# Fitting a minibinder to a molybdopterin synthase sulfur carrier

This site mixes chemistries: exposed hydrophobic side chains on a β-sheet lie among charged and polar groups, next to a C-terminal tail. A binder has to cover the greasy parts while compensating any polar group it takes away from water. The target is the molybdopterin synthase sulfur carrier subunit of a Rhodospirillaceae bacterium, and the binder is an 85-residue miniprotein that meets it mainly through four strands. All structures and binding effects here come from prediction, not from experiment.

Target sequence: MIKPKVRVVLANSLSRQYTGGKTDFEIEATRVRDILKALQGMFPGIREHLEEETAVSIDGMIYDDAYLQEVTASAEVFFIPKLDAG

Starting binder: GEKELEKEVEKIVLPELEKEEPKLKDKKESLIRIGFTLRFKGNTYRVNVKALSIKSKGKLRFFVNVKVEDSKGKTITFKFFVILN

Structure prediction before any mutation:
Amino acid sequence: MIKPKVRVVLANSLSRQYTGGKTDFEIEATRVRDILKALQGMFPGIREHLEEETAVSIDGMIYDDAYLQEVTASAEVFFIPKLDAG
Amino acid sequence: GEKELEKEVEKIVLPELEKEEPKLKDKKESLIRIGFTLRFKGNTYRVNVKALSIKSKGKLRFFVNVKVEDSKGKTITFKFFVILN
Repeated sequence: MIKPKVRVVLANSLSRQYTGGKTDFEIEATRVRDILKALQGMFPGIREHLEEETAVSIDGMIYDDAYLQEVTASAEVFFIPKLDAG
Repeated sequence: GEKELEKEVEKIVLPELEKEEPKLKDKKESLIRIGFTLRFKGNTYRVNVKALSIKSKGKLRFFVNVKVEDSKGKTITFKFFVILN
């Protein structure tokens, strides 16, 4: 069974620290947890940081806790640092 | 209510982000801070905004966090997303 491919983009703080500068990925996933698992397999240590320090944007909706959130093939998923506005 | 205040804040913030676009269009990622005072329905609010812009597929995406504080120190926070050319 082939899961849909989802575009994943990491903010610079993540890419500098974990991926050697790569920001854009295409990952087979139906939920955010699949993305987390795939990224952890490629970059040990990244999953804990993604879960604790980032928010996830899926097609413009921003989630602070997106673990079980579903994703689709046309989705654009961003992992961004949690922003404190003041 | 609260949804009306959020929309009023968005109306002010969006043009401010558009003013920043020319400076940001050649950067992969930028952090933007905006602060202002808003009077709405007889109340005065302090508004603080932190937005992250990320360029993807040739367009700037803004991930915007807002904190609104009334004169009594009560706060609300909300988030919104916008794509600019």

Each variant is built on and compared with the working design, the best so far. Mutations are always in the binder.

## 1. E29F

Computed binding drops sharply with E29F. The glutamate, on the binder's first strand, lies against target A11 and N12 and hydrogen-bonds to the N12 backbone. Phenylalanine cannot make that side-chain bond, a plausible reason why the variant has no reliable docked position.

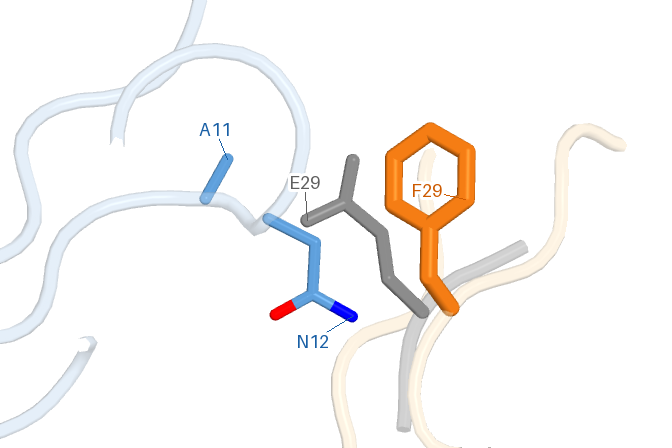
E29F beside target A11 and N12, with the old side chain gray, the new one orange and target residues blue. Only one of the repeated predictions is pictured each time, with dashes for its possible hydrogen bonds; only those that persist from model to model count as bonds in the text.

## 2. S56W + F81Q

S56W + F81Q is predicted to bind more tightly and becomes the working design. On the second strand, serine's hydrogen bonds to target R7 and E76 give way to an indole that covers R7, V9, E76 and F78 and bonds to D24. On the fourth, glutamine keeps the contact with target G60 and adds a hydrogen bond to S57. Binder K28 loses its salt bridge to D24. Either mutation could be responsible for the gain.

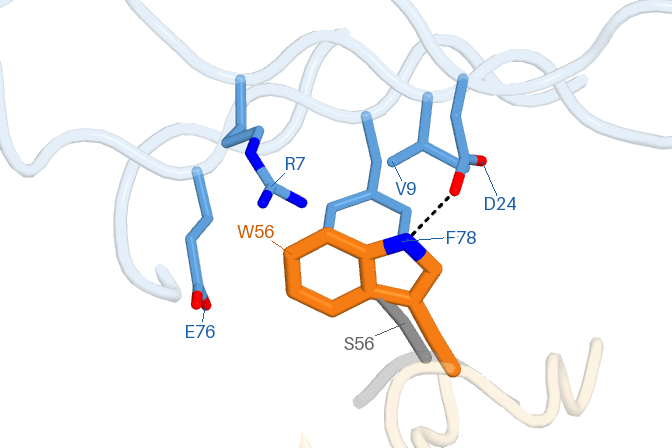
S56W with target R7, V9, D24, E76 and F78.

## 3. W56H

W56H leaves computed binding essentially unchanged. Histidine still reaches target V9 and F78 and bonds to D24, but no longer covers R7 or E76. New bonds from binder E29 to target S13 may offset the smaller ring. Tryptophan stays.

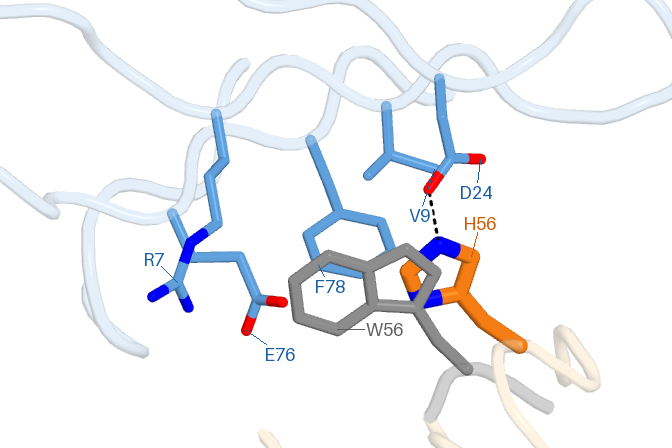
W56H amid target R7, V9, D24, E76 and F78.

## 4. K79Y

The predicted effect of K79Y is positive, and it is kept. Lysine on the fourth strand touches target I62 and forms a salt bridge with D64. Tyrosine rests against both and hydrogen-bonds to D64, so it probably buries more surface while still satisfying the carboxylate.

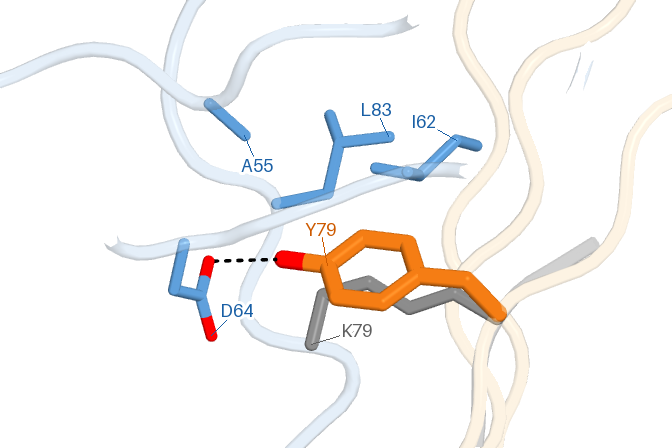
K79Y near target A55, I62, D64 and L83.

## 5. F63L + N65H

F63L + N65H is predicted to bind much more weakly. On the third strand, F63 sits against target S57, I62, F78 and I80, while N65 touches L83 and bonds to the A85 backbone. The variant cannot be placed with confidence, so neither new contacts nor the separate effects can be read.

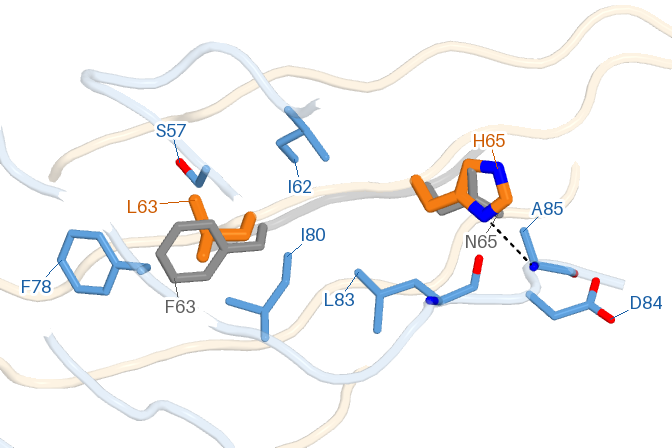
F63L and N65H with target S57, I62, F78, I80 and L83 to A85.

## 6. E29I + Q81L

With E29I + Q81L, computed binding falls steeply. Both aliphatic replacements remove polar groups, which bond to the target N12 backbone and S57 respectively. No dependable pose emerges. This echoes E29F, although Q81L may contribute too.

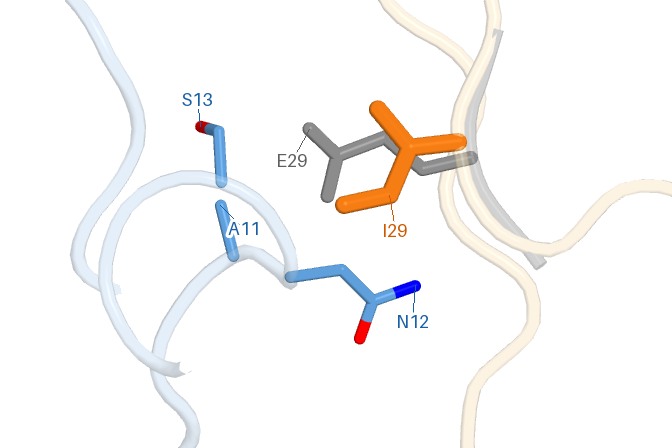
E29I near target A11, N12 and S13, with the variant overlaid on the earlier design's pose.

## 7. R61Y

Computed binding goes up with R61Y, which joins the working design. This third-strand position trades a salt bridge with target E76 for a hydrogen bond and stays against F78, while binder I54 regains a contact with F78. As at position 79, a phenol seems to suit an acid lying beside a hydrophobic residue.

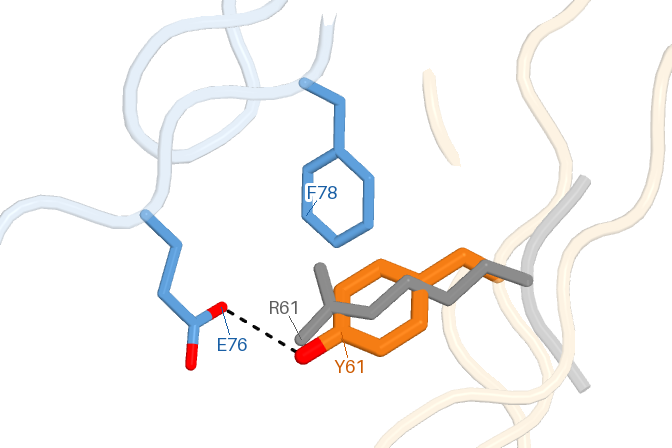
R61Y next to target E76 and F78.

## 8. I54T

I54T is predicted to bind more weakly. Isoleucine on the second strand touches target A11 and F78, whereas threonine holds no consistent contact. It is probably too short and polar for this patch.

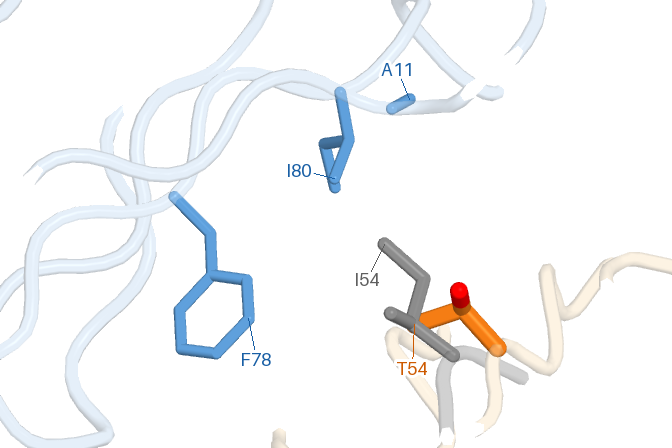
I54T with target A11, F78 and I80.

## 9. L52E

The predicted effect of L52E is strongly negative. Leucine, also on the second strand, contacts target I80 and L83, and glutamate retains only L83. Holding an unpaired carboxylate against this greasy surface likely carries a heavy desolvation cost.

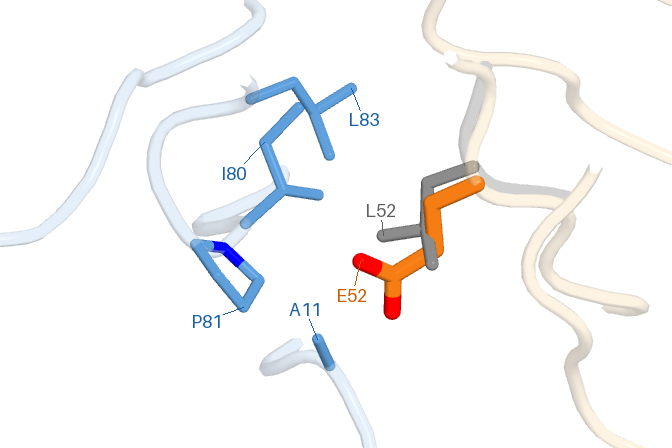
L52E facing target A11, I80, P81 and L83.

## 10. K28F

K28F makes no appreciable difference to computed binding and is not adopted. This loop residue exchanges a hydrogen bond to target T23 for nonpolar contact with N12 and T23. The two may simply be of similar worth.

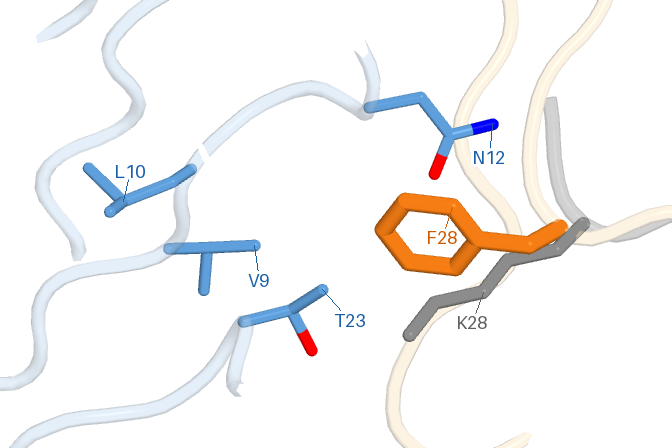
K28F near target V9, L10, N12 and T23.

## 11. L31I + Q81N

Computed binding goes down a long way with L31I + Q81N. First-strand L31 only grazes target L83, and isoleucine loses even that. Asparagine keeps the bond to target S57 and adds contacts with the G60 backbone and I62, while binder Y79 loses its bond to D64. These modest changes do not explain so large a drop.

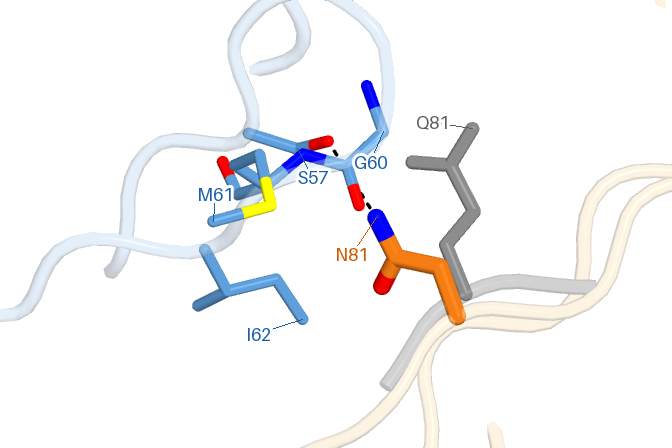
Q81N with target S57, G60, M61 and I62.

## 12. Y79K

The reversion Y79K is predicted to bind more weakly. The salt bridge to target D64 returns, but the ring's packing against it goes, and binder N48, F63's strand neighbour N65, and L52 lose contacts with the target's tail. Tyrosine may therefore help seat the wider interface.

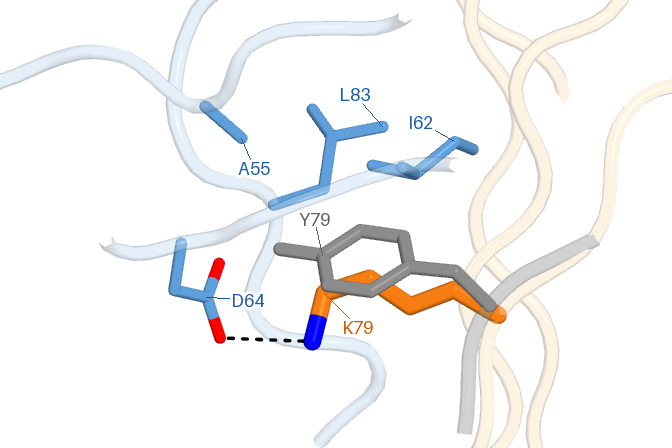
Y79K beside target A55, I62, D64 and L83.

## 13. L52F + K57E

For L52F + K57E the predicted effect is positive, and both are carried forward. Phenylalanine extends leucine's reach from target I80 and L83 to A11 and P81. In the binder loop, K57 has no steady partner, whereas glutamate forms a salt bridge with target R7. Binder E29 also gains bonds to S13. Fuller packing and charge pairing are both plausible contributors, but are not tested apart.

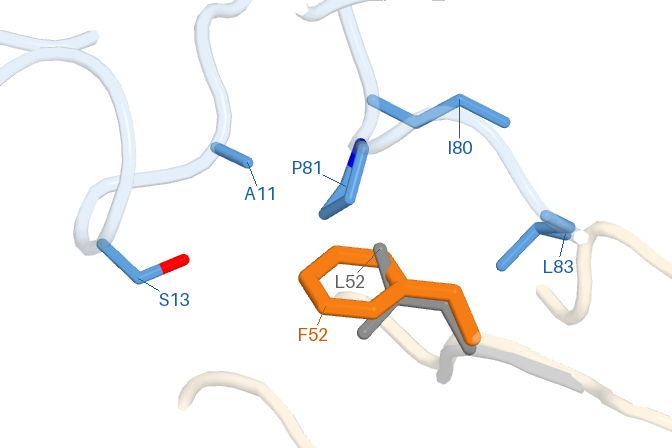
L52F with target A11, S13, I80, P81 and L83.

## 14. E29R

E29R lowers computed binding. Glutamate bonds to the backbone of target N12 and S13 and to the S13 side chain. Arginine loses all of this and brings positive charge close to target R16. Together with the hydrophobic replacements, this suggests that the start of the target's helix wants a hydrogen-bond acceptor.

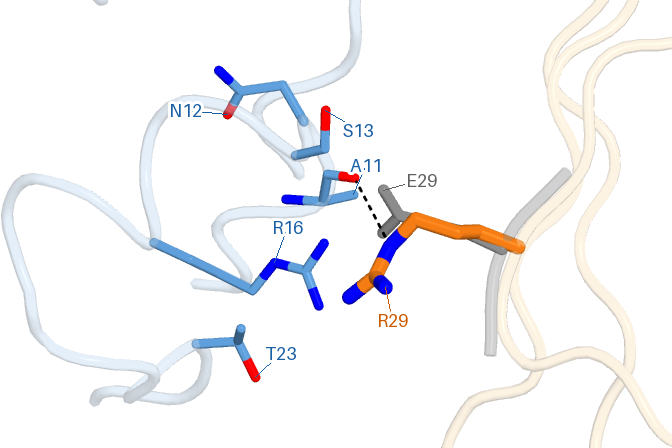
E29R near target A11, N12, S13, R16 and T23.

## 15. Y79F

Y79F is predicted to bind more weakly. The ring still meets target I62, but without the hydroxyl its contact with D64 disappears, and binder Q81 also lets go of S57. Since lysine falls short too, the position appears to need ring and donor together.

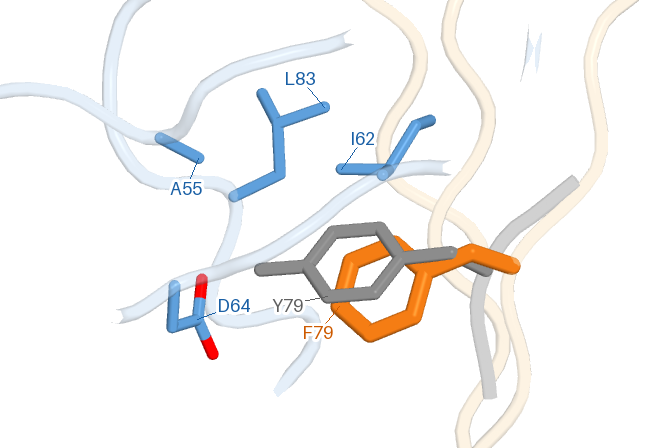
Y79F with target A55, I62, D64 and L83.

## 16. F63A

The predicted effect of F63A is large and negative. Where phenylalanine fills the space among target S57, I62, F78 and I80, alanine only brushes I62, I80 and L83. Binder K67 also loses its bond to the G86 backbone. A gap in the middle of the interface is the likely cause.

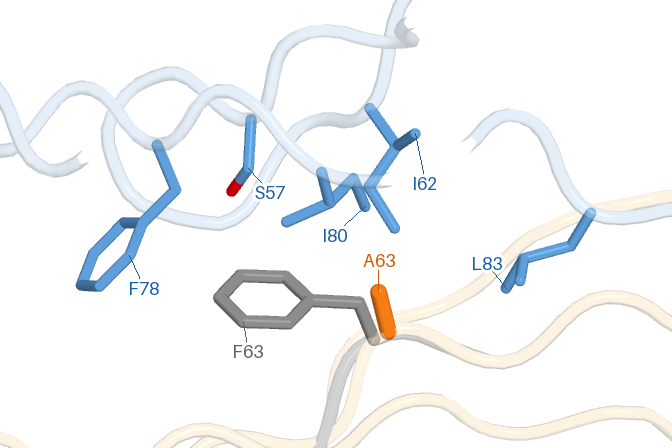
F63A among target S57, I62, F78, I80 and L83.

## The resulting design

The best design overall is variant 13, carrying L52F + S56W + K57E + R61Y + K79Y + F81Q. It is predicted to bind much more tightly than the starting binder, with a confidently modelled interface.

Final binder: GEKELEKEVEKIVLPELEKEEPKLKDKKESLIRIGFTLRFKGNTYRVNVKAFSIKWEGKLYFFVNVKVEDSKGKTITFYFQVILN

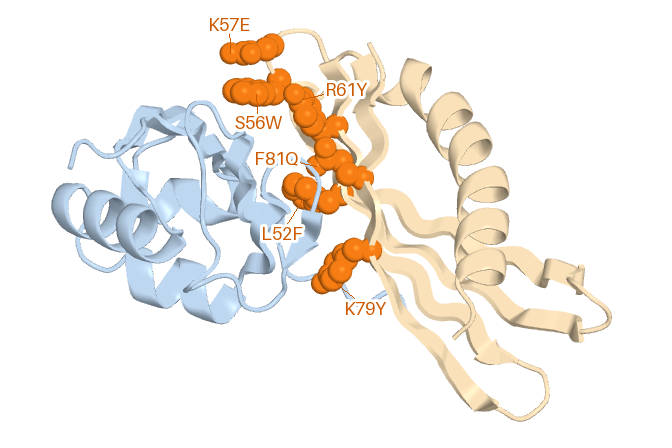
The final complex, with the target pale blue, the binder pale orange and side chains that differ from the start as orange spheres.

## What this target wants

The predictions favor a hydrophobic center, with binder F63, I54 and a large nonpolar residue at 52 covering the surface around target F78 and I80. Shrinking 63, making 54 small and polar, or charging 52 all reduce computed binding.

Around that center, they favor rings that can hydrogen-bond: tyrosine at 61 for target E76, tyrosine at 79 for D64, and tryptophan or histidine at 56 for D24. At 61 and 79, tyrosine is predicted to outdo the original salt bridges, and at 79 a plain phenyl ring is no substitute.

Position 29 is best left as glutamate, facing target N12 and S13, and hydrophobic or positive side chains there are to be avoided. Binder E57 and Q81 pair sensibly with target R7 and S57, though neither is tested alone. Loop position 28 takes lysine or phenylalanine about equally well.